# Redesigning a minibinder for a GyrI-like domain-containing protein

Target, a GyrI-like domain-containing protein from Pseudomonadota: MQPTLYLVNHIVTNNFNDPDILQKFNRLWQESSHLFAGGNAVYGVYHNYRSDYKGDYTCSTATETVQEKADVLTPPETDYRIFPCTRETVPQTWQQIWQLEENGGLSRAYQADYEKYCADGSVEIHIGLKAQ

Starting binder: KLTPRQKEIIQLARQLVAEMKKDGFDEDEPEEFLEAVKDNLDDPDAIVSAVQEYVNKGKSNPKIERLFIAILILLYRPP

Predicted structure:
Amino acid sequence: MQPTLYLVNHIVTNNFNDPDILQKFNRLWQESSHLFAGGNAVYGVYHNYRSDYKGDYTCSTATETVQEKADVLTPPETDYRIFPCTRETVPQTWQQIWQLEENGGLSRAYQADYEKYCADGSVEIHIGLKAQ
Amino acid sequence: KLTPRQKEIIQLARQLVAEMKKDGFDEDEPEEFLEAVKDNLDDPDAIVSAVQEYVNKGKSNPKIERLFIAILILLYRPP
Repeated sequence: MQPTLYLVNHIVTNNFNDPDILQKFNRLWQESSHLFAGGNAVYGVYHNYRSDYKGDYTCSTATETVQEKADVLTPPETDYRIFPCTRETVPQTWQQIWQLEENGGLSRAYQADYEKYCADGSVEIHIGLKAQ
Repeated sequence: KLTPRQKEIIQLARQLVAEMKKDGFDEDEPEEFLEAVKDNLDDPDAIVSAVQEYVNKGKSNPKIERLFIAILILLYRPP
């Protein structure tokens, strides 16, 4: 069962065609840094994909804690694959995910995917799968 | 003195150079890219520009593209 996520902030960007991508991500996390002090999980949510990893997408910061006036997102009730990692290994874990996608080992839906930053310091990357 | 993040960026750039050489890129292009990364470790926006410029030349393949994204992710990791 997917969590109900309260969206705190967001950016719209493109990995290859947005020269401001670094500034956008730095501001997103800087403006959301207070969420890490709350003792609850913090989410980075990738959604509104125009296509695949090459297209425009939205990245939102989110919590499970009710936020007054926040937009709400519930990830689809499709199958998800979970990749446990650490804050330090998030980049390597994304490389693993992309390698699996390239070799046919992972069939990504490109609806909503998320990084869950747990209060204990662990991280999980949740990847939405195509329906069979 | 290089930070752990800067060391990872160089490591990924070296992997990228190796992939470029496998694809028959001009002899100088991979080394020029690596030197640009190494020379601009204090200027992350310059690294982003170099990565995006290369990908948009249309010579890349999915493996190369994903290594470029891994470099981008290191530049904007959350705290």

All structures and binding outcomes here are computed predictions, with no measurements behind them.

## 1. Ile69Thr

The predicted verdict on Ile69Thr was a binder about equivalent to the starting design. Ile69, in the binder's helix 4, lay against target residues Asn15, Phe16, Tyr53 and Trp98, and the smaller, more polar threonine reached only Trp98. New contacts from binder Lys63 to target Glu102 and from binder Glu65 to target Lys54 may have offset the loss. Ile69 was kept.

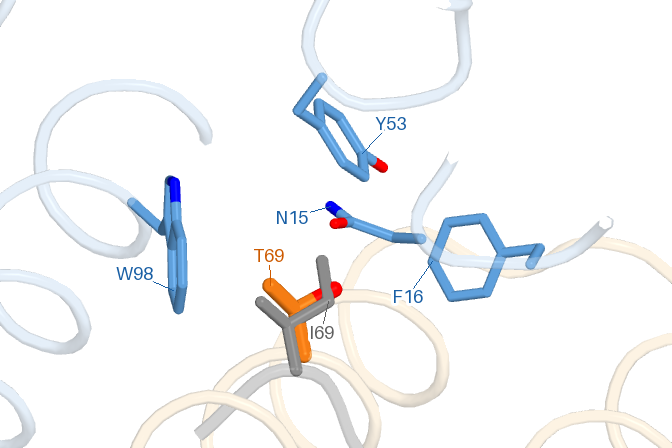
Ile69Thr, with the old side chain in gray, the new one in orange, and target Asn15, Phe16, Tyr53 and Trp98 in blue. Throughout, dashed lines are the polar contacts of just the one model drawn; the text follows the consensus of the predictions, so the two can differ.

## 2. Leu75Ile

Relative to the starting design, Leu75Ile was predicted to bind worse. Leu75, in helix 4, only grazed target Leu22 and Asn26, while isoleucine sat more firmly against Leu22, so the contacts do not explain the decline. Isoleucine branches close to the backbone, which may have suited this spot in the helix less well. Leucine stayed.

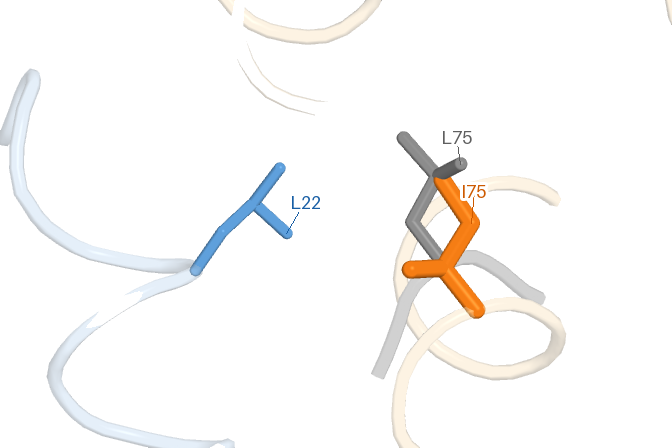
Leu75Ile beside target Leu22.

## 3. Leu74Glu/Arg77Phe

In the models, Leu74Glu/Arg77Phe looked like a better binder than the starting design. Glu74, in helix 4, preserved leucine's contact with target Pro91, and its carboxylate added a hydrogen bond to target Gln95. In the binder's terminal loop, Arg77 had brushed target Arg87, Glu88 and Pro91, whereas Phe77 found no consistent partner.

The hydrogen bond is a tempting explanation, but neither substitution was tried alone. Both were carried forward in the best design so far.

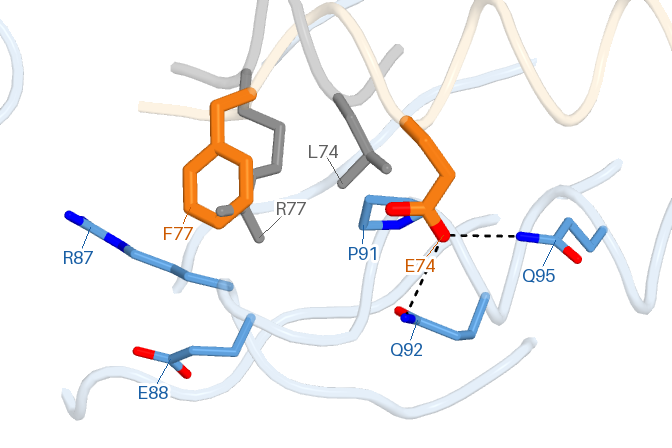
Leu74Glu/Arg77Phe with target Arg87, Glu88, Pro91, Gln92 and Gln95.

## 4. Ala50Ile

For Ala50Ile, the computed verdict was a severely impaired binder. Ala50, in helix 3, had no lasting contact with the target, and with isoleucine there the binder could not be placed reliably. The bulkier side chain may have disturbed the binder's own fold, though no contacts were available to support that idea. Alanine was retained.

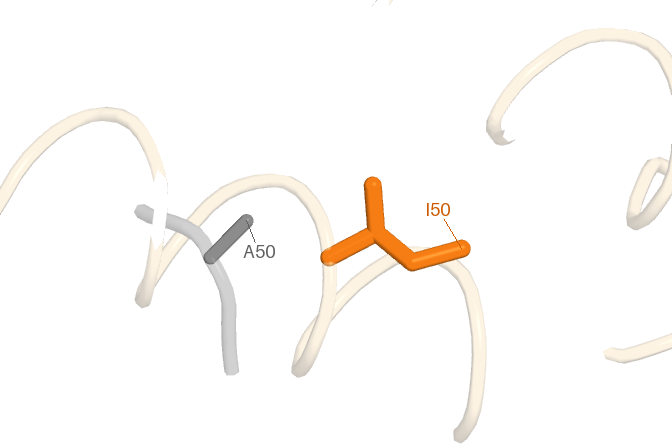
Ala50Ile, with no target residue near enough to be drawn.

## 5. Tyr76Ile

Compared with the best design so far, Tyr76Ile was expected to bind better. Tyr76, late in helix 4, had touched target Leu22 and Phe25 and hydrogen-bonded to target Tyr46. Isoleucine gave up that bond but kept the hydrophobic contacts and added target Ile21. Binder Phe77 also settled against target Pro91 and Glu115.

A compact aliphatic side chain seemed to fit this nonpolar patch better than a long ring with a polar tip. Ile76 was adopted.

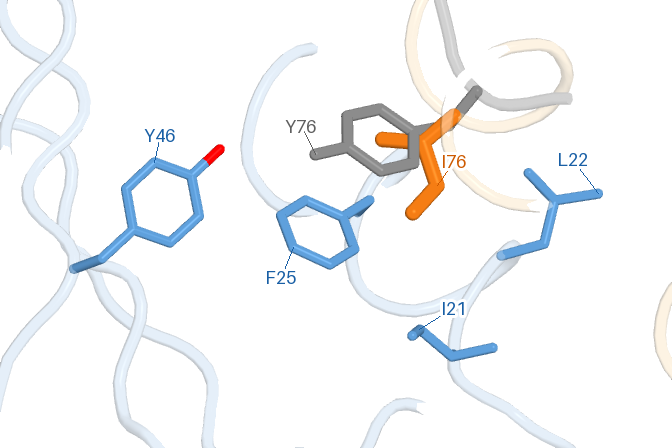
Tyr76Ile among target Ile21, Leu22, Phe25 and Tyr46.

## 6. Pro62Lys

The modelled Pro62Lys variant looked like a worse binder than the best design so far. Near the start of helix 4, proline had skimmed target Tyr53, and lysine made only glancing contact with Tyr53 and Glu102.

Binder Glu65 gained target Lys54, and binder Phe68 gained target Phe16. In binder helix 3, however, Gln52 and Val55 both lost contact with Phe16, and Gln52 lost its hydrogen bond to the backbone of target Asn15. Proline's rigidity may help position the two helices, and Pro62 stayed.

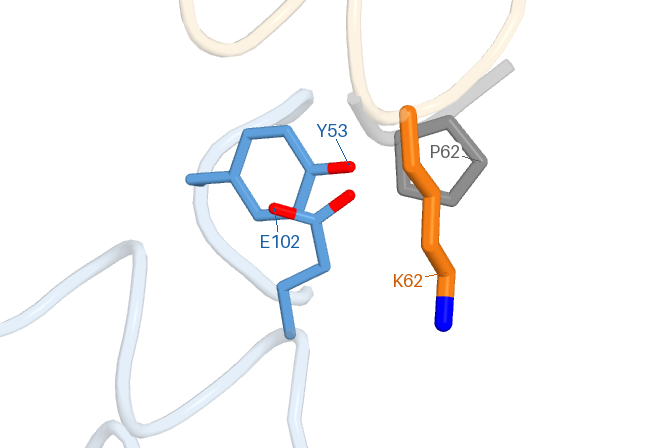
Pro62Lys near target Tyr53 and Glu102.

## 7. Glu65His

The prediction for Glu65His was an impaired binder. Glu65, in helix 4, rested on target Phe16 and hydrogen-bonded to target Tyr53. Histidine touched both aromatic residues but made no such bond. This suggested that a good hydrogen-bond acceptor was worth more here than another ring, and glutamate was kept.

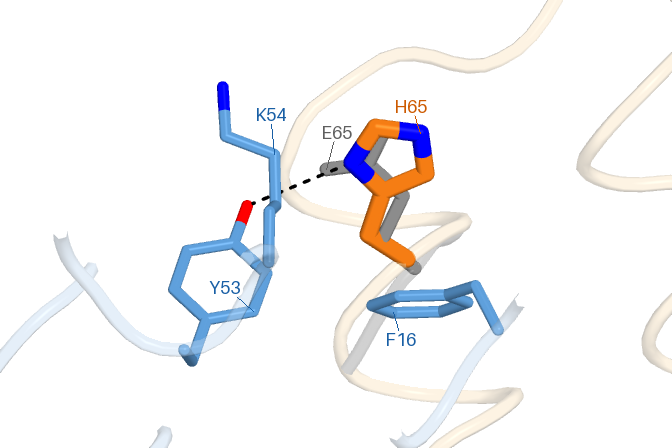
Glu65His with target Phe16, Tyr53 and Lys54.

## 8. Arg66His

Against the best design so far, Arg66His was predicted to bind better. Arg66, in helix 4, lay along target Trp98 and Glu102. Histidine held both, added target Tyr53 and formed a hydrogen bond to Glu102, although binder Phe77 slipped away from target Pro91.

Histidine's ring can nestle among aromatic residues while donating a hydrogen bond to an acid, which plausibly suited this mixed surface. His66 was carried forward.

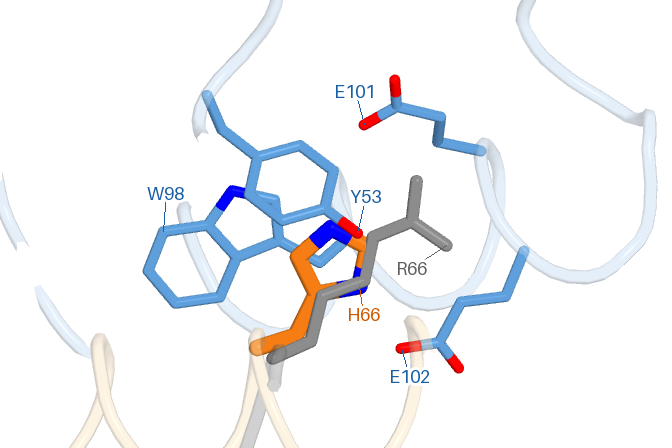
Arg66His with target Tyr53, Trp98, Glu101 and Glu102.

## 9. Pro62Lys

Modelled with His66 now in place, Pro62Lys looked like a far worse binder than the best design so far. Proline and lysine alike made only faint contact with target Tyr53 and Glu102. Binder Leu72 picked up target Ile21, but binder Gln52 lost its contact with target Phe16 and its hydrogen bonds to the backbone of target Asn15 and Asp18. Again the cost appeared to fall on helix 3, and the substitution was dropped.

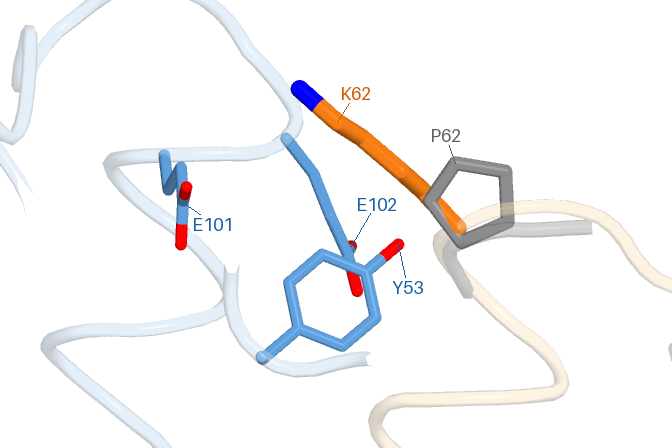
Pro62Lys near target Tyr53, Glu101 and Glu102.

## 10. Leu12Phe/Leu72Gln

The computed verdict on Leu12Phe/Leu72Gln was a greatly impaired binder. In helix 1, Leu12 had grazed target Gln95, while phenylalanine reached target Pro91 and Gln92. In helix 4, Leu72 had leaned on target Asn15, while glutamine hydrogen-bonded to its backbone and touched target Ile21. Hydrogen bonds also appeared from binder Glu8 to target Gln92 and from binder His66 to target Tyr53.

In exchange, binder Gln52 and His66 lost their respective bonds to target Asn15 and Glu102, and binder Glu65 no longer rested against Tyr53. Gln72 may have competed with Gln52, but the variant did not separate the two substitutions. Neither was kept.

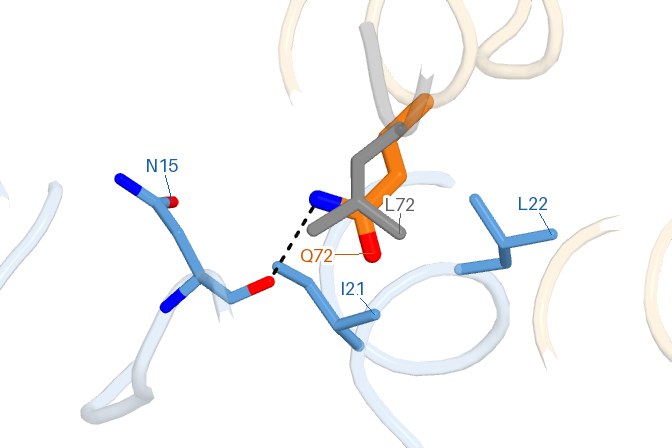
Leu72Gln with target Asn15, Ile21 and Leu22.

## 11. Leu72Gly

Relative to the best design so far, Leu72Gly was expected to bind far worse. Glycine gave up the contact with target Asn15 and scarcely reached target Leu22. The hydrogen bonds from binder Gln52 to Asn15 and from binder His66 to target Glu102 also disappeared. With no side chain and a flexible backbone, glycine probably left a gap and loosened helix 4. Leu72 remained.

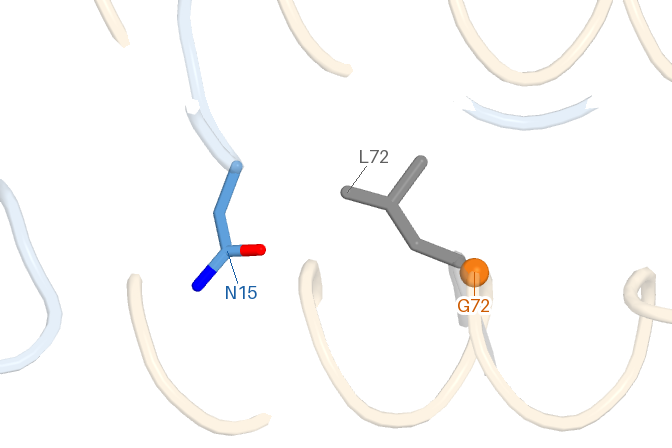
Leu72Gly beside target Asn15.

## 12. Lys63Met

In the predictions, Lys63Met looked like a much worse binder than the best design so far. Lys63, in helix 4, had only a light contact with target Glu102, and methionine had no stable target contact. Yet binder His66 also lost its hold on Glu102, hydrogen bond included. Lysine's positive charge may have helped keep that acidic side chain within histidine's reach. Lys63 was retained.

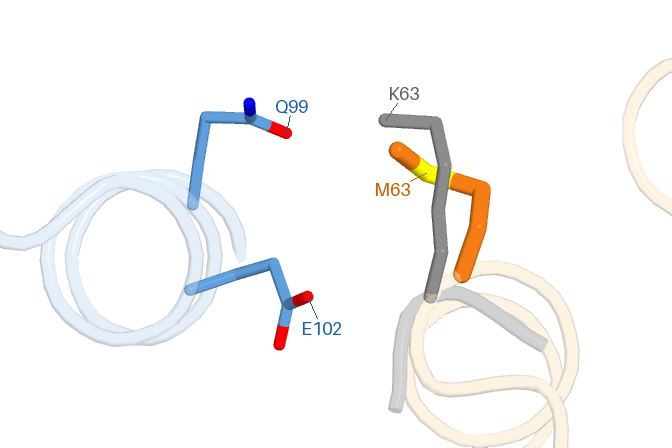
Lys63Met near target Gln99 and Glu102.

## 13. His66Thr

For His66Thr, the predicted verdict was an impaired binder. Threonine still met target Tyr53 and Trp98 but neither touched nor hydrogen-bonded to target Glu102, and binder Glu65 stopped resting against Tyr53. Although threonine can donate a hydrogen bond, it was probably too short to span this site. Histidine stayed.

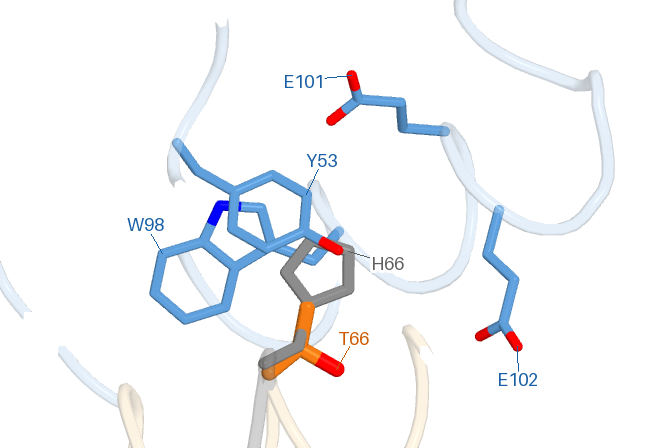
His66Thr with target Tyr53, Trp98, Glu101 and Glu102.

## 14. Ile73Val

Compared with the best design so far, Ile73Val was predicted to bind better. Ile73, in helix 4, touched target Pro91, Trp94 and Trp98. Valine, a carbon smaller, kept only Pro91, while binder Phe77 regained its own contact with that proline.

Losing the tryptophan contacts does not explain an improvement, but the smaller side chain may have let the end of the binder settle more comfortably. Val73 was adopted.

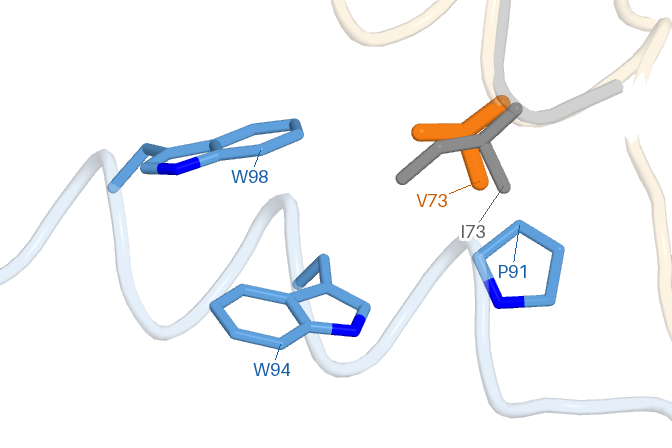
Ile73Val with target Pro91, Trp94 and Trp98.

## 15. Ile9Val/Leu75Phe

The modelled Ile9Val/Leu75Phe variant looked like a worse binder than the best design so far. Position 9, in helix 1, had no persistent target contact with either residue. Phe75 lay against target Leu22, as Leu75 by now did, and binder Phe77 lost target Pro91. The larger ring gained no new partner, and valine might have weakened the binder's internal packing, so either could have been responsible. Both were discarded.

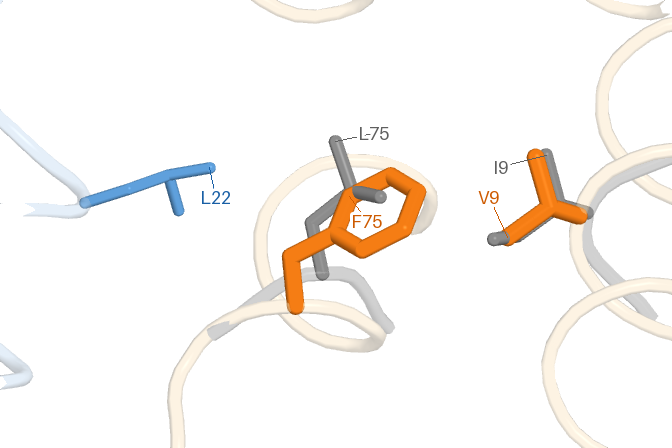
Ile9Val/Leu75Phe with target Leu22.

## 16. Pro62Lys/Phe68Tyr

The prediction for Pro62Lys/Phe68Tyr was a severely impaired binder. Position 62 still only skimmed target Tyr53 and Glu102. Phe68, in helix 4, had no regular target partner, whereas tyrosine touched target Phe16 and hydrogen-bonded to the backbone of target Asn15. Meanwhile binder Gln52 lost its grip on target Asn15, Phe16 and Asp18, echoing Pro62Lys alone. Neither substitution was carried forward.

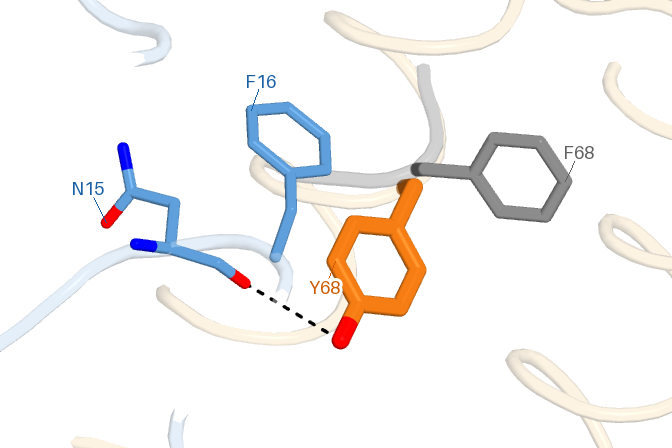
Phe68Tyr beside target Asn15 and Phe16.

## 17. Phe68Tyr

Relative to the best design so far, Phe68Tyr alone was expected to bind far worse. Unlike phenylalanine, tyrosine lay against target Asn15 and Phe16 and hydrogen-bonded to the Asn15 backbone. No losses appeared elsewhere, so the contacts leave this result unexplained. Perhaps the added hydroxyl crowded the site or was costly to remove from water. Phe68 was kept.

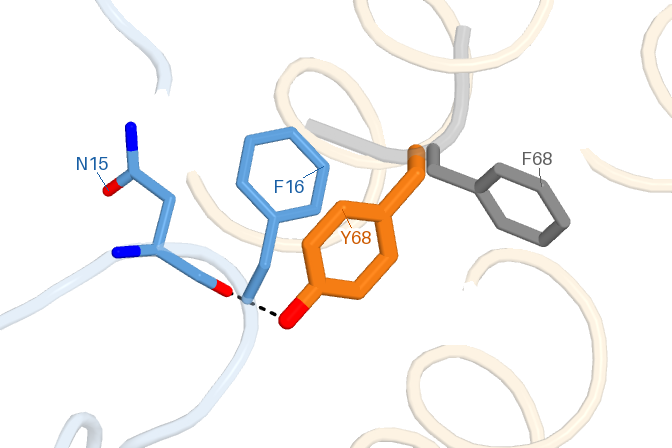
Phe68Tyr with target Asn15 and Phe16.

## 18. His66Arg

In the models, His66Arg looked like a far worse binder than the best design so far. The restored arginine touched target Trp98 and Glu102 but lacked histidine's contact with target Tyr53 and its hydrogen bond to Glu102. New contacts from binder Val73 to Trp98 and from binder Phe77 to target Glu115 did not compensate. This supported the inference that histidine's shape and bonding mattered more here than a full positive charge. His66 stayed.

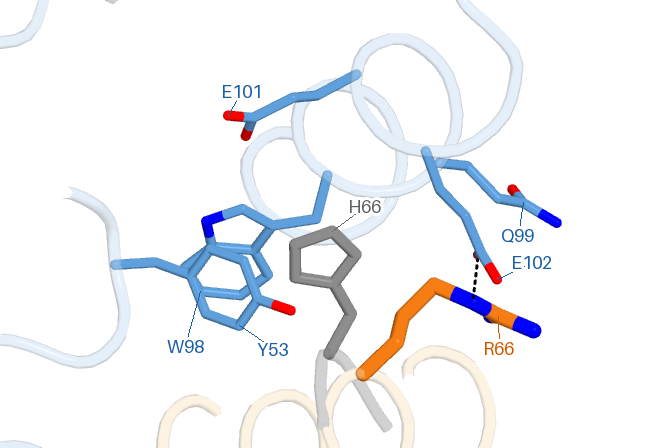
His66Arg with target Tyr53, Trp98, Gln99, Glu101 and Glu102.

## The final design

The best design overall was variant 14, which carried Arg66His/Ile73Val/Leu74Glu/Tyr76Ile/Arg77Phe. It was predicted to bind far better than the starting design, with a confidently modelled interface.

Final binder: KLTPRQKEIIQLARQLVAEMKKDGFDEDEPEEFLEAVKDNLDDPDAIVSAVQEYVNKGKSNPKIEHLFIAILVELIFPP

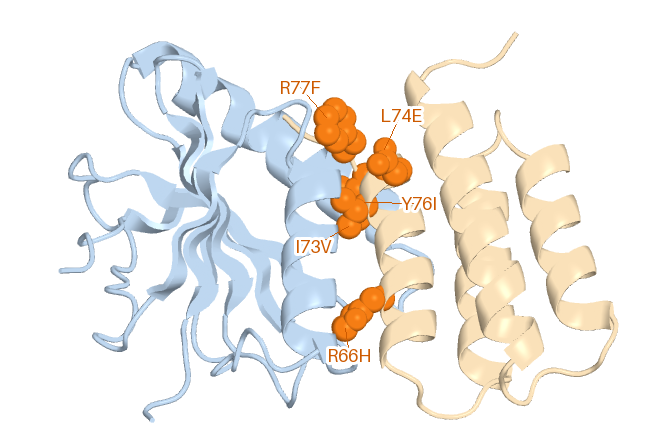
The final complex, with the target in pale blue, the binder in pale orange and side chains that differ from the start as orange spheres.

## What this target wants from a binder

The predictions favor an interface carried by binder helices 3 and 4. On helix 3, the amides of Gln52 and Asn56 bond to the backbone of the target loop from Asn15 to Asp18, while Val48 and Val55 cover target Leu22 and Phe16. Early in helix 4, the models prefer an acceptor, Glu65, for target Tyr53, and a polar ring, His66, spanning target Tyr53, Trp98 and Glu102, with the binder's positive Lys63 nearby.

Farther along, they favor modest aliphatic side chains: Leu72 at target Asn15, Val73 at target Pro91, Leu75 at target Leu22, and Ile76 at target Leu22 and Phe25. Binder Glu74 and Phe77, both beside Pro91, are supported only as a pair, and position 69 tolerated threonine despite isoleucine's broad contacts.

The predictions argue against adding bulk at binder Ala50, a hydroxyl at Phe68, lysine at Pro62 or glycine at Leu72. They also favor protecting the hydrogen bonds of Gln52 and His66, since variants that lost them fared worse even when they gained contacts elsewhere.